# Reading a minibinder interface on a Pseudolysinimonas DUF3263 protein

The target was a DUF3263 domain-containing protein from Pseudolysinimonas, possibly just one domain of it.

Target sequence: MSTPHPAEPPSTELDETELRLLAFERAWADRVGNREAAIRAEFGVSSARYYQMLYTLIDSPIAVRHDPLLVRRLQRLRDSRRRARARPFTSNTQDVND

Its site was mostly helical, combining a patch around A48, Y51, Q52 and Y55 with the arginines R49, R78, R81, R82 and R85. The binder was an 82-residue miniprotein that met this surface mainly through helices 1 and 4.

Starting design: SEEDERAEKAEEGVGILMDFASGYIKSPEELRALLGAVDPSFADRLDALLEEFTKKAKAEGLTLPQVFRDNMEEALDKIFDN

Folding the sequences together gives this model.
């Protein structure tokens, strides 16, 4: 099975699904309503699959170049969640776990 | 709503699972604890998947995080989709 050529220029463009992911995130910032249903209506996937695609996309250098403000904001939200999970409140009793 | 709560839990759980698959979370025990903190059912479903994926990792000579990366869609479906 050969790779598709020349249909995929290397690393300079997002594909259609990736563009739709960014557009959906860009538009969702001020919406209220059922996010799970909106994801299914737009992408036909579960929320879990959607977030896997989104989190993969925001680590792409192409995505960072394409929409750096949005992509870096999403990265900061993910990184903030990582830090919150790793840093419970500590009193001065014993070592915090590294 | 229940759908919104489920979506928020899925968002958090997927991030945790991807962090394990990338090595940011170091151990399956930590993975289980973090998923269980989001929703106990995620940890329960992870238990069955860990048994399967550990066998696959051993059989194929791969690390457990690699098996998760290679089979992420199955893992997402089995842990979060219900």
């Amino acid at each position: 099975m050969s790779t598709p050529h020349p249909a995929e220029p290397p690393s300079t463009e997002l594909d259609e699904t990736e563009l739709r992911l960014l557009a959906f995130e860009r538009a969702w910032a001020d919406r209220v309503g059922n996010r799970e249903a909106a994801i299914r209506a737009e992408f036909g996937v579960s929320s879990a699959r959607y977030y896997q695609m989104l989190y993969t996309l925001i680590d792409s250098p192409i995505a960072v170049r394409h929409d750096p403000l949005l992509v870096r904001r999403l990265q900061r939200l993910r990184d903030s969640r990582r830090r919150a999970r790793a840093r419970p409140f500590t009193s001065n009793t014993q070592d915090v776990n590294d | 709503s229940e759908e919104d709560e489920r979506a928020e839990k899925a968002e958090e759980g997927v991030g945790i699972l991807m962090d394990f698959a990338s090595g940011y979370i170091k151990s399956p025990e930590e993975l289980r604890a973090l998923l269980g903190a989001v929703d106990p059912s995620f940890a329960d479903r992870l238990d069955a998947l860990l048994e399967e994926f550990t066998k696959k990792a051993k059989a194929e000579g791969l690390t457990l995080p690699q098996v998760f990366r290679d089979n992420m869609e199955e893992a997402l479906d089995k842990i979060f989709d219900n």

All structures and outcomes here were computed, and none was measured in an experiment. A script chose substitutions in the binder, and each variant was compared with the working design, the best up to that point.

## 1. L34E and D81W

This pair came out behind in the prediction. L34, in helix 2, had rested against the target's R85, while loop residue D81 had no steady partner. The variant could not be placed reliably, so neither substitution could be singled out.

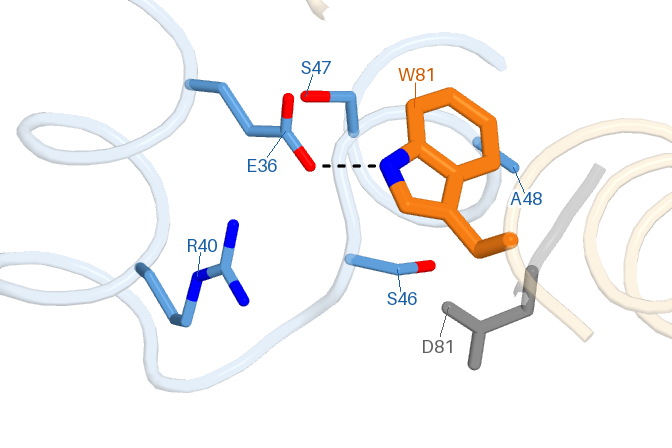
D81W near target E36, R40 and S46–A48, with the old side chain gray, the new one orange and target residues blue. These views use one predicted model apiece and draw its polar contacts as dashes; the text follows the consensus of the predictions, so the two can differ.

## 2. E3R, A10E, M18Y and E73D

The calculation strongly disfavored these four, and their docking was uncertain. E3 and A10 had only grazed the target, but M18 had packed against its Q52 and Y55, and E73 had formed a salt bridge with its R49. A rigid ring replacing flexible methionine was one possible cause.

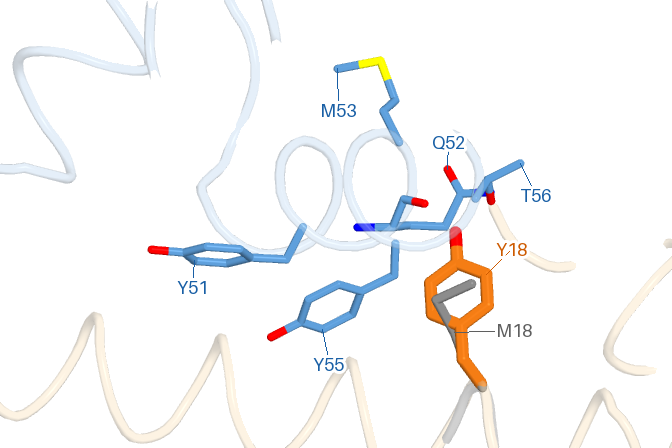
M18Y, overlaid on the earlier pose, near target Q52, Y55 and T56.

## 3. G15K

G15K was expected to be a much weaker binder, and no dependable complex emerged. This helix 1 glycine had lightly touched the target's Y55 and R85. Lysine probably brought positive charge too close to the nearby arginines.

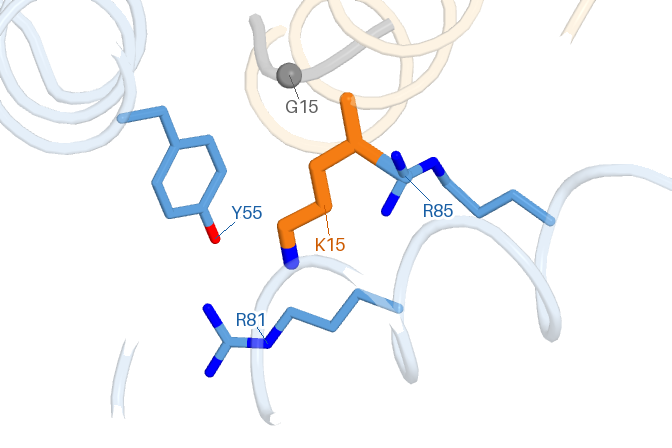
G15K beside target Y55, R81 and R85.

## 4. A10M, E11L, Y24F and L34Q

Together these were predicted to be tolerated, without a gain. M10 packed against target S47, A48 and Y51, which alanine had only brushed. L11 lay against the two target tyrosines but gave up glutamate's hydrogen bond to Y55 and salt bridge to R81. F24 kept contact with target R82, and Q34 added a hydrogen bond to R85. Gains and losses may have canceled, and the starting design stayed.

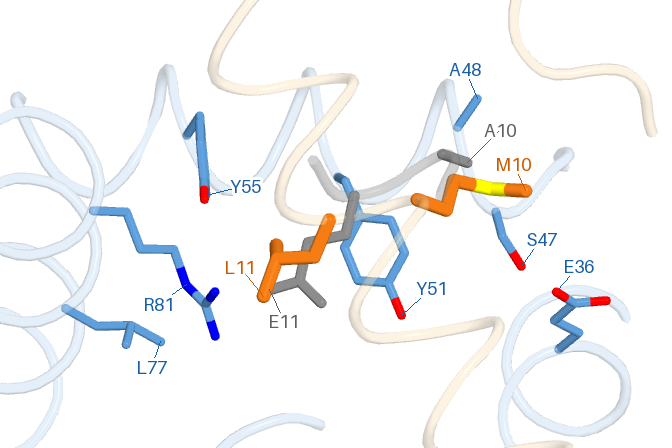
E11L and A10M near target S47, A48, Y51, Y55 and R81.

## 5. I16L and F80G

This variant was inferior by the score and lacked a trustworthy pose. I16 had leaned on the target's R85, and F80 on its A48. Glycine removes the whole ring and tends to destabilize helices, making it a plausible but unisolated cause.

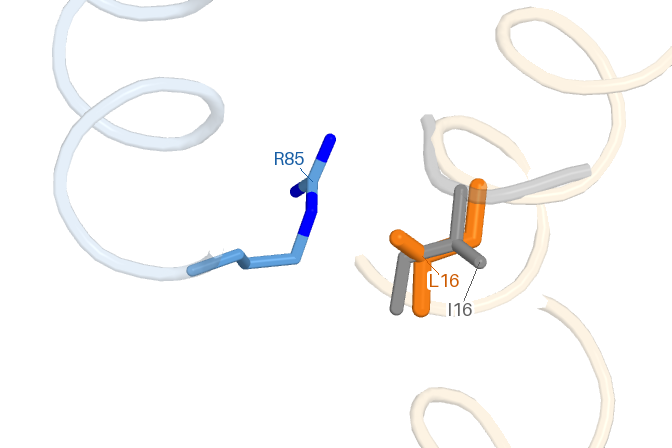
I16L, overlaid on the earlier pose, beside target R85.

## 6. M18A and E73N

The prediction put this pair behind, with its position on the target unresolved. Alanine is too short to reproduce M18's packing on target Q52 and Y55, and neutral asparagine cannot form E73's salt bridge to target R49.

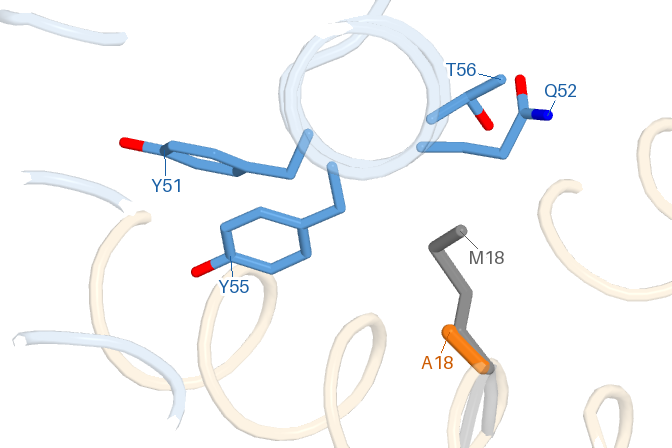
M18A, overlaid on the earlier pose, near target Q52 and Y55.

## 7. E73S

E73S was about level by the score and was not kept. Serine lost the salt bridge and scarcely reached the target's R49, while the binder's L76 gained contact with that arginine. The bridge thus seemed dispensable, pointing to M18A as the likelier problem in variant 6.

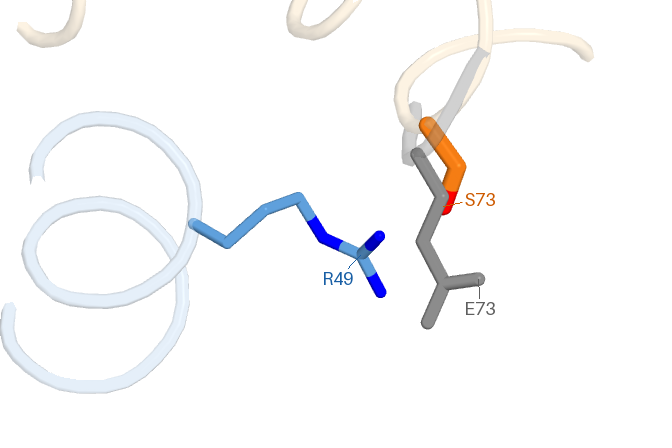
E73S opposite target R49.

## 8. M18Y and M72L

These were predicted to be highly damaging, and no convincing arrangement was found. Both methionines had touched the target's Q52, one from helix 1 and one from helix 4. Ringed or branched replacements may have fitted poorly where unbranched chains could bend.

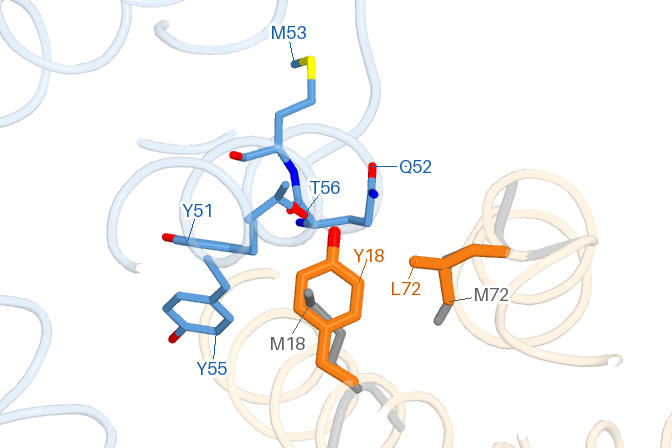
M18Y and M72L, overlaid on the earlier pose, around target Q52 and Y55.

## 9. R6K, E12D, M18Q and Y24Q

This set was expected to be a weaker binder, with an uncertain binding mode. R6 had paired with target E36, E12 had grazed R85, and Y24 had packed on R82. The first two swaps preserved charge, so suspicion fell more on the glutamines, which replaced methionine and an aromatic ring with polar amides.

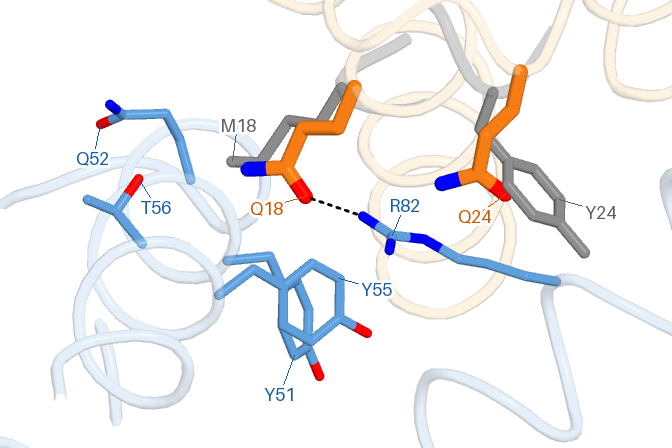
M18Q and Y24Q near target Q52, Y55 and R82.

## 10. D19A, Y24E, L76M and D81W

The variant was far inferior by the score and could not be docked with confidence. D19A removed the charge that had bridged to target R82 and R85, and Y24E removed the ring against R82. L76M altered a residue touching target A48 and Q52, while D81W added bulk. Stripping R82 of both partners may have mattered most.

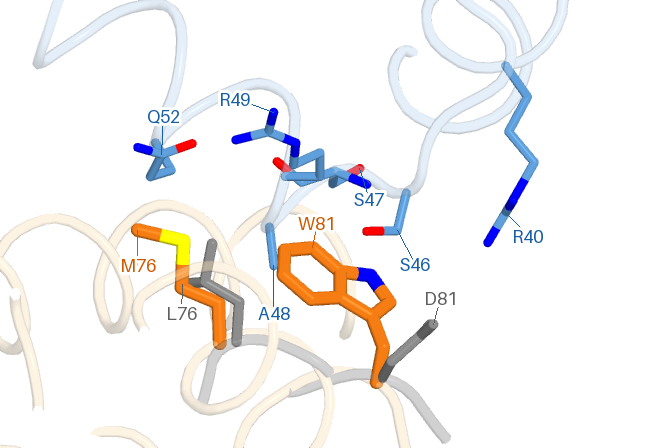
L76M and D81W, overlaid on the earlier pose, near target S46, A48 and Q52.

## 11. E73S and F80V

The calculation had no real preference here, so the working design was unchanged. S73 hydrogen-bonded to the target's R49 in place of the salt bridge, V80 still packed on its A48, and the binder's D81 gained a hydrogen bond to target S46. A smaller hydrophobic side chain apparently sufficed at position 80.

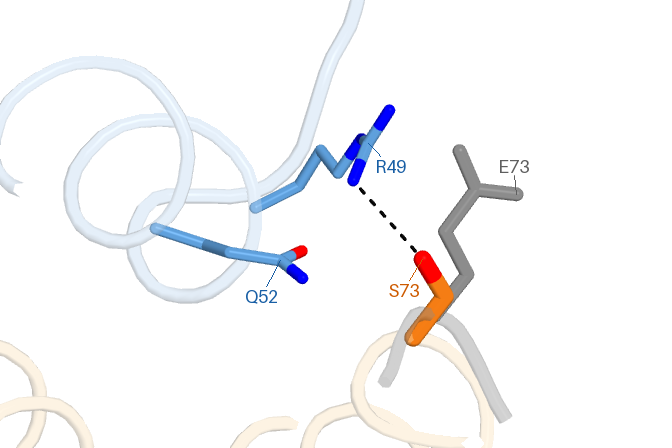
E73S near target R49 and Q52.

## 12. A75V

A75V was predicted to be neutral and was set aside. Neither alanine nor valine at this helix 4 position made steady contact with the target.

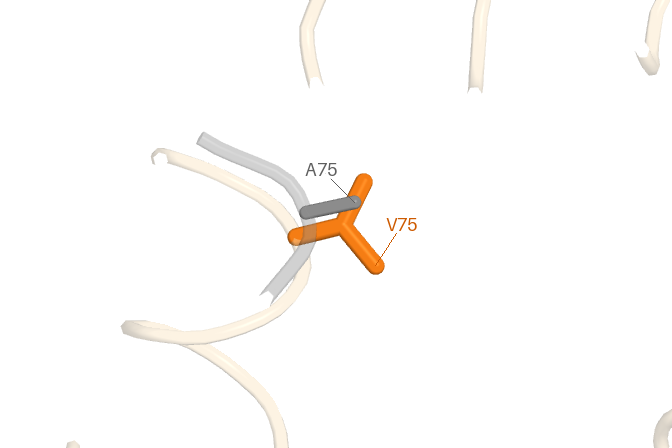
A75V, with no target residue close enough to draw.

## 13. A7L

A7L came out far ahead in the prediction and became the working design. Alanine, in helix 1, had only skimmed the target's E36 and Y51, whereas leucine packed against both and reached R35. It probably filled spare room, since even charged residues offer carbon-rich stems to pack against.

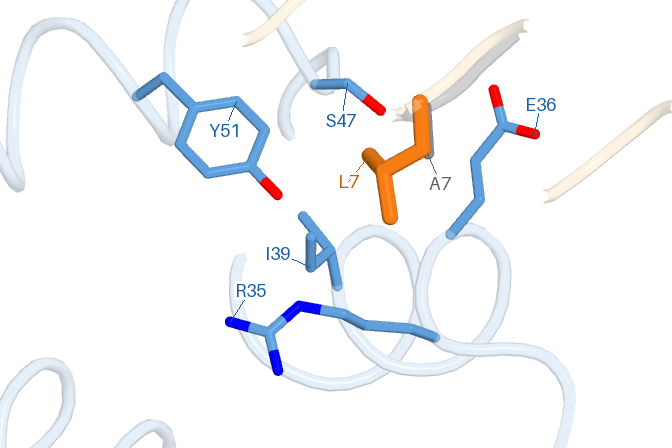
A7L among target R35, E36 and Y51.

## 14. V14S, M18F, M72V and L76V

The calculation heavily disfavored this group, leaving its pose in doubt. All four original residues had touched the target's Q52, and V14 had also covered its A48 and Y51. Shrinking three and stiffening the fourth likely disrupted the cluster.

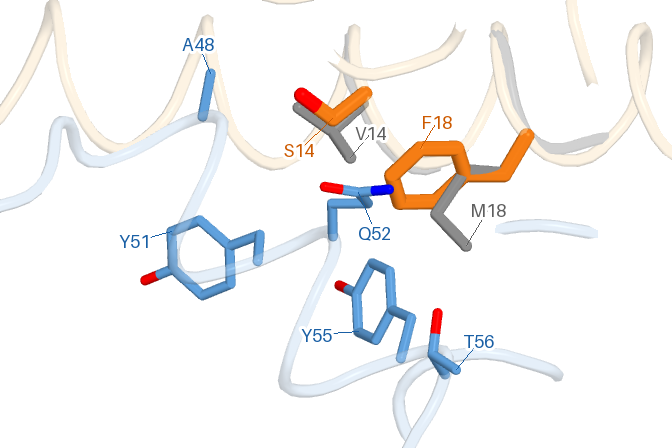
V14S and M18F, overlaid on the earlier pose, near target A48, Y51, Q52 and Y55.

## 15. M72E

On its own, M72E was predicted to be severely damaging, and gave no reliable complex. Methionine had packed on the target's Q52. Glutamate is similar in length, so the likely cost was placing a charge in a largely nonpolar cluster.

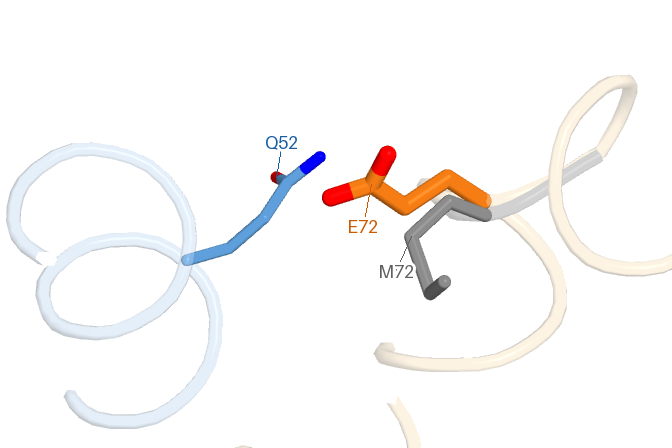
M72E, overlaid on the earlier pose, beside target Q52.

## 16. A10I and G15M

This pair was superior by the score and was carried forward with L7. Both original residues had made only glancing contact. I10 now packed on target S47 and A48, and M15 on target Y55, R78 and R81. Their shares of the gain were unknown, but methionine's fit suggested that lysine's problem at position 15 had been charge rather than size.

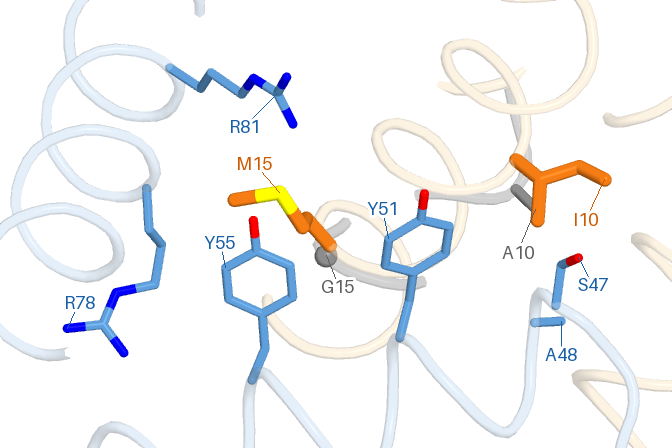
G15M and A10I near target S47, A48, Y55, R78 and R81.

## 17. E3Y, I16D, Y24W and L34E

These four were predicted to be advantageous and joined the working design. I16 had simply packed on the target's R85, whereas D16 formed salt bridges with both R81 and R85. W24 and E34 kept their predecessors' contacts with target R82 and R85, respectively, and Y3 only brushed target G33. The binder's D19 and I25 gained packing on R85, while its L7 lost contact with target Y51.

Charge pairing was a plausible explanation, though no substitution was isolated. L34E's presence here also hinted that D81W had been the trouble in variant 1.

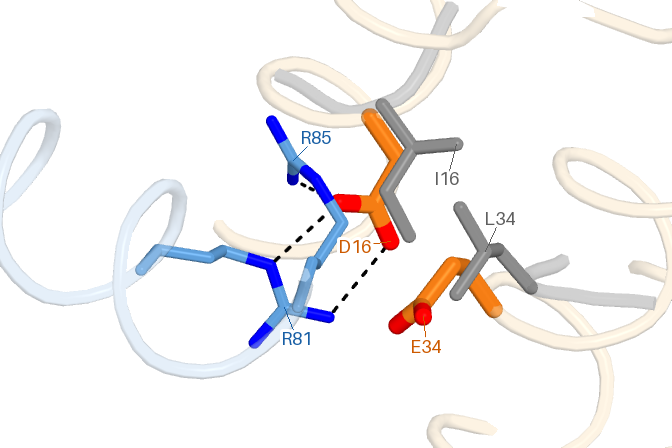
I16D and L34E beside target R81 and R85.

## 18. E73Q and D77E

The pair finished roughly even in the prediction and was not adopted. By now D77 held the salt bridge to the target's R49, with E73 only grazing it. Neither replacement kept a steady contact, and the binder's L76 also lost touch with R49, suggesting that this arginine contributed little.

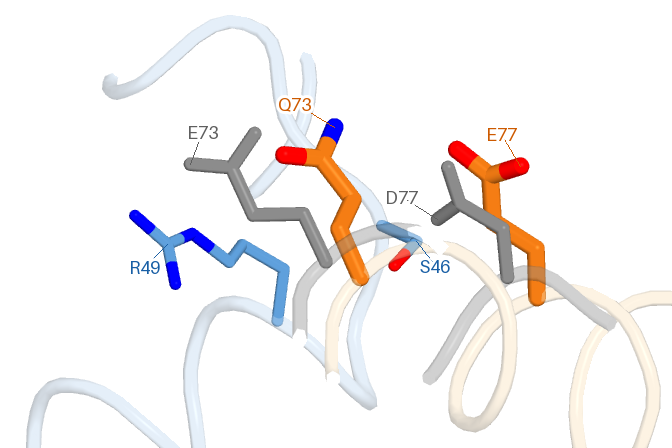
D77E and E73Q near target S46 and R49.

## What this target wants from a binder

The best design was variant 17, combining E3Y, A7L, A10I, G15M, I16D, Y24W and L34E. It was expected to be a much stronger binder than the start, and its modelled interface was confident.

Final design: SEYDERLEKIEEGVMDLMDFASGWIKSPEELRAELGAVDPSFADRLDALLEEFTKKAKAEGLTLPQVFRDNMEEALDKIFDN

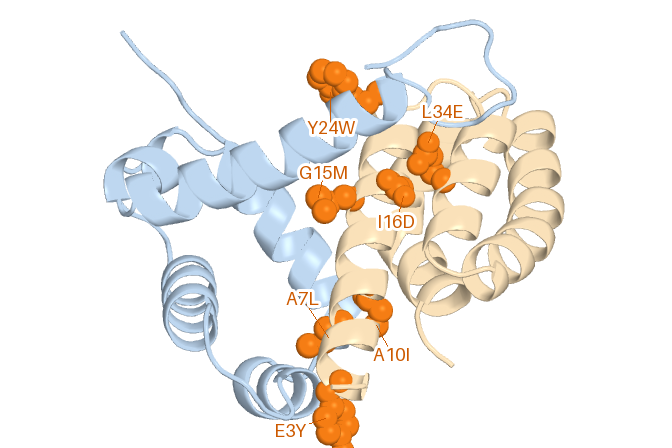
The final complex, with the target pale blue, the binder pale orange and changed side chains as orange spheres.

The predictions favored a hydrophobic face on helix 1. Leucine at binder position 7, against target R35 and E36, was the clearest single gain, and I10 and M15 helped as a pair. V14, M18, M72 and L76 surrounded target Q52, while either phenylalanine or valine at position 80 covered target A48.

Toward the target's R81, R82 and R85, the favored design offered acidic side chains at positions 12, 16 and 19, plus an aromatic ring at 24. Elsewhere, R6 paired with target E36 and E11 hydrogen-bonded to target Y55. Salt bridges to target R49 appeared optional.

The calculations argued most directly against lysine at binder position 15 and glutamate at 72. Every variant that replaced M18 or carried D81W or F80G also fell behind, although those substitutions always came with others.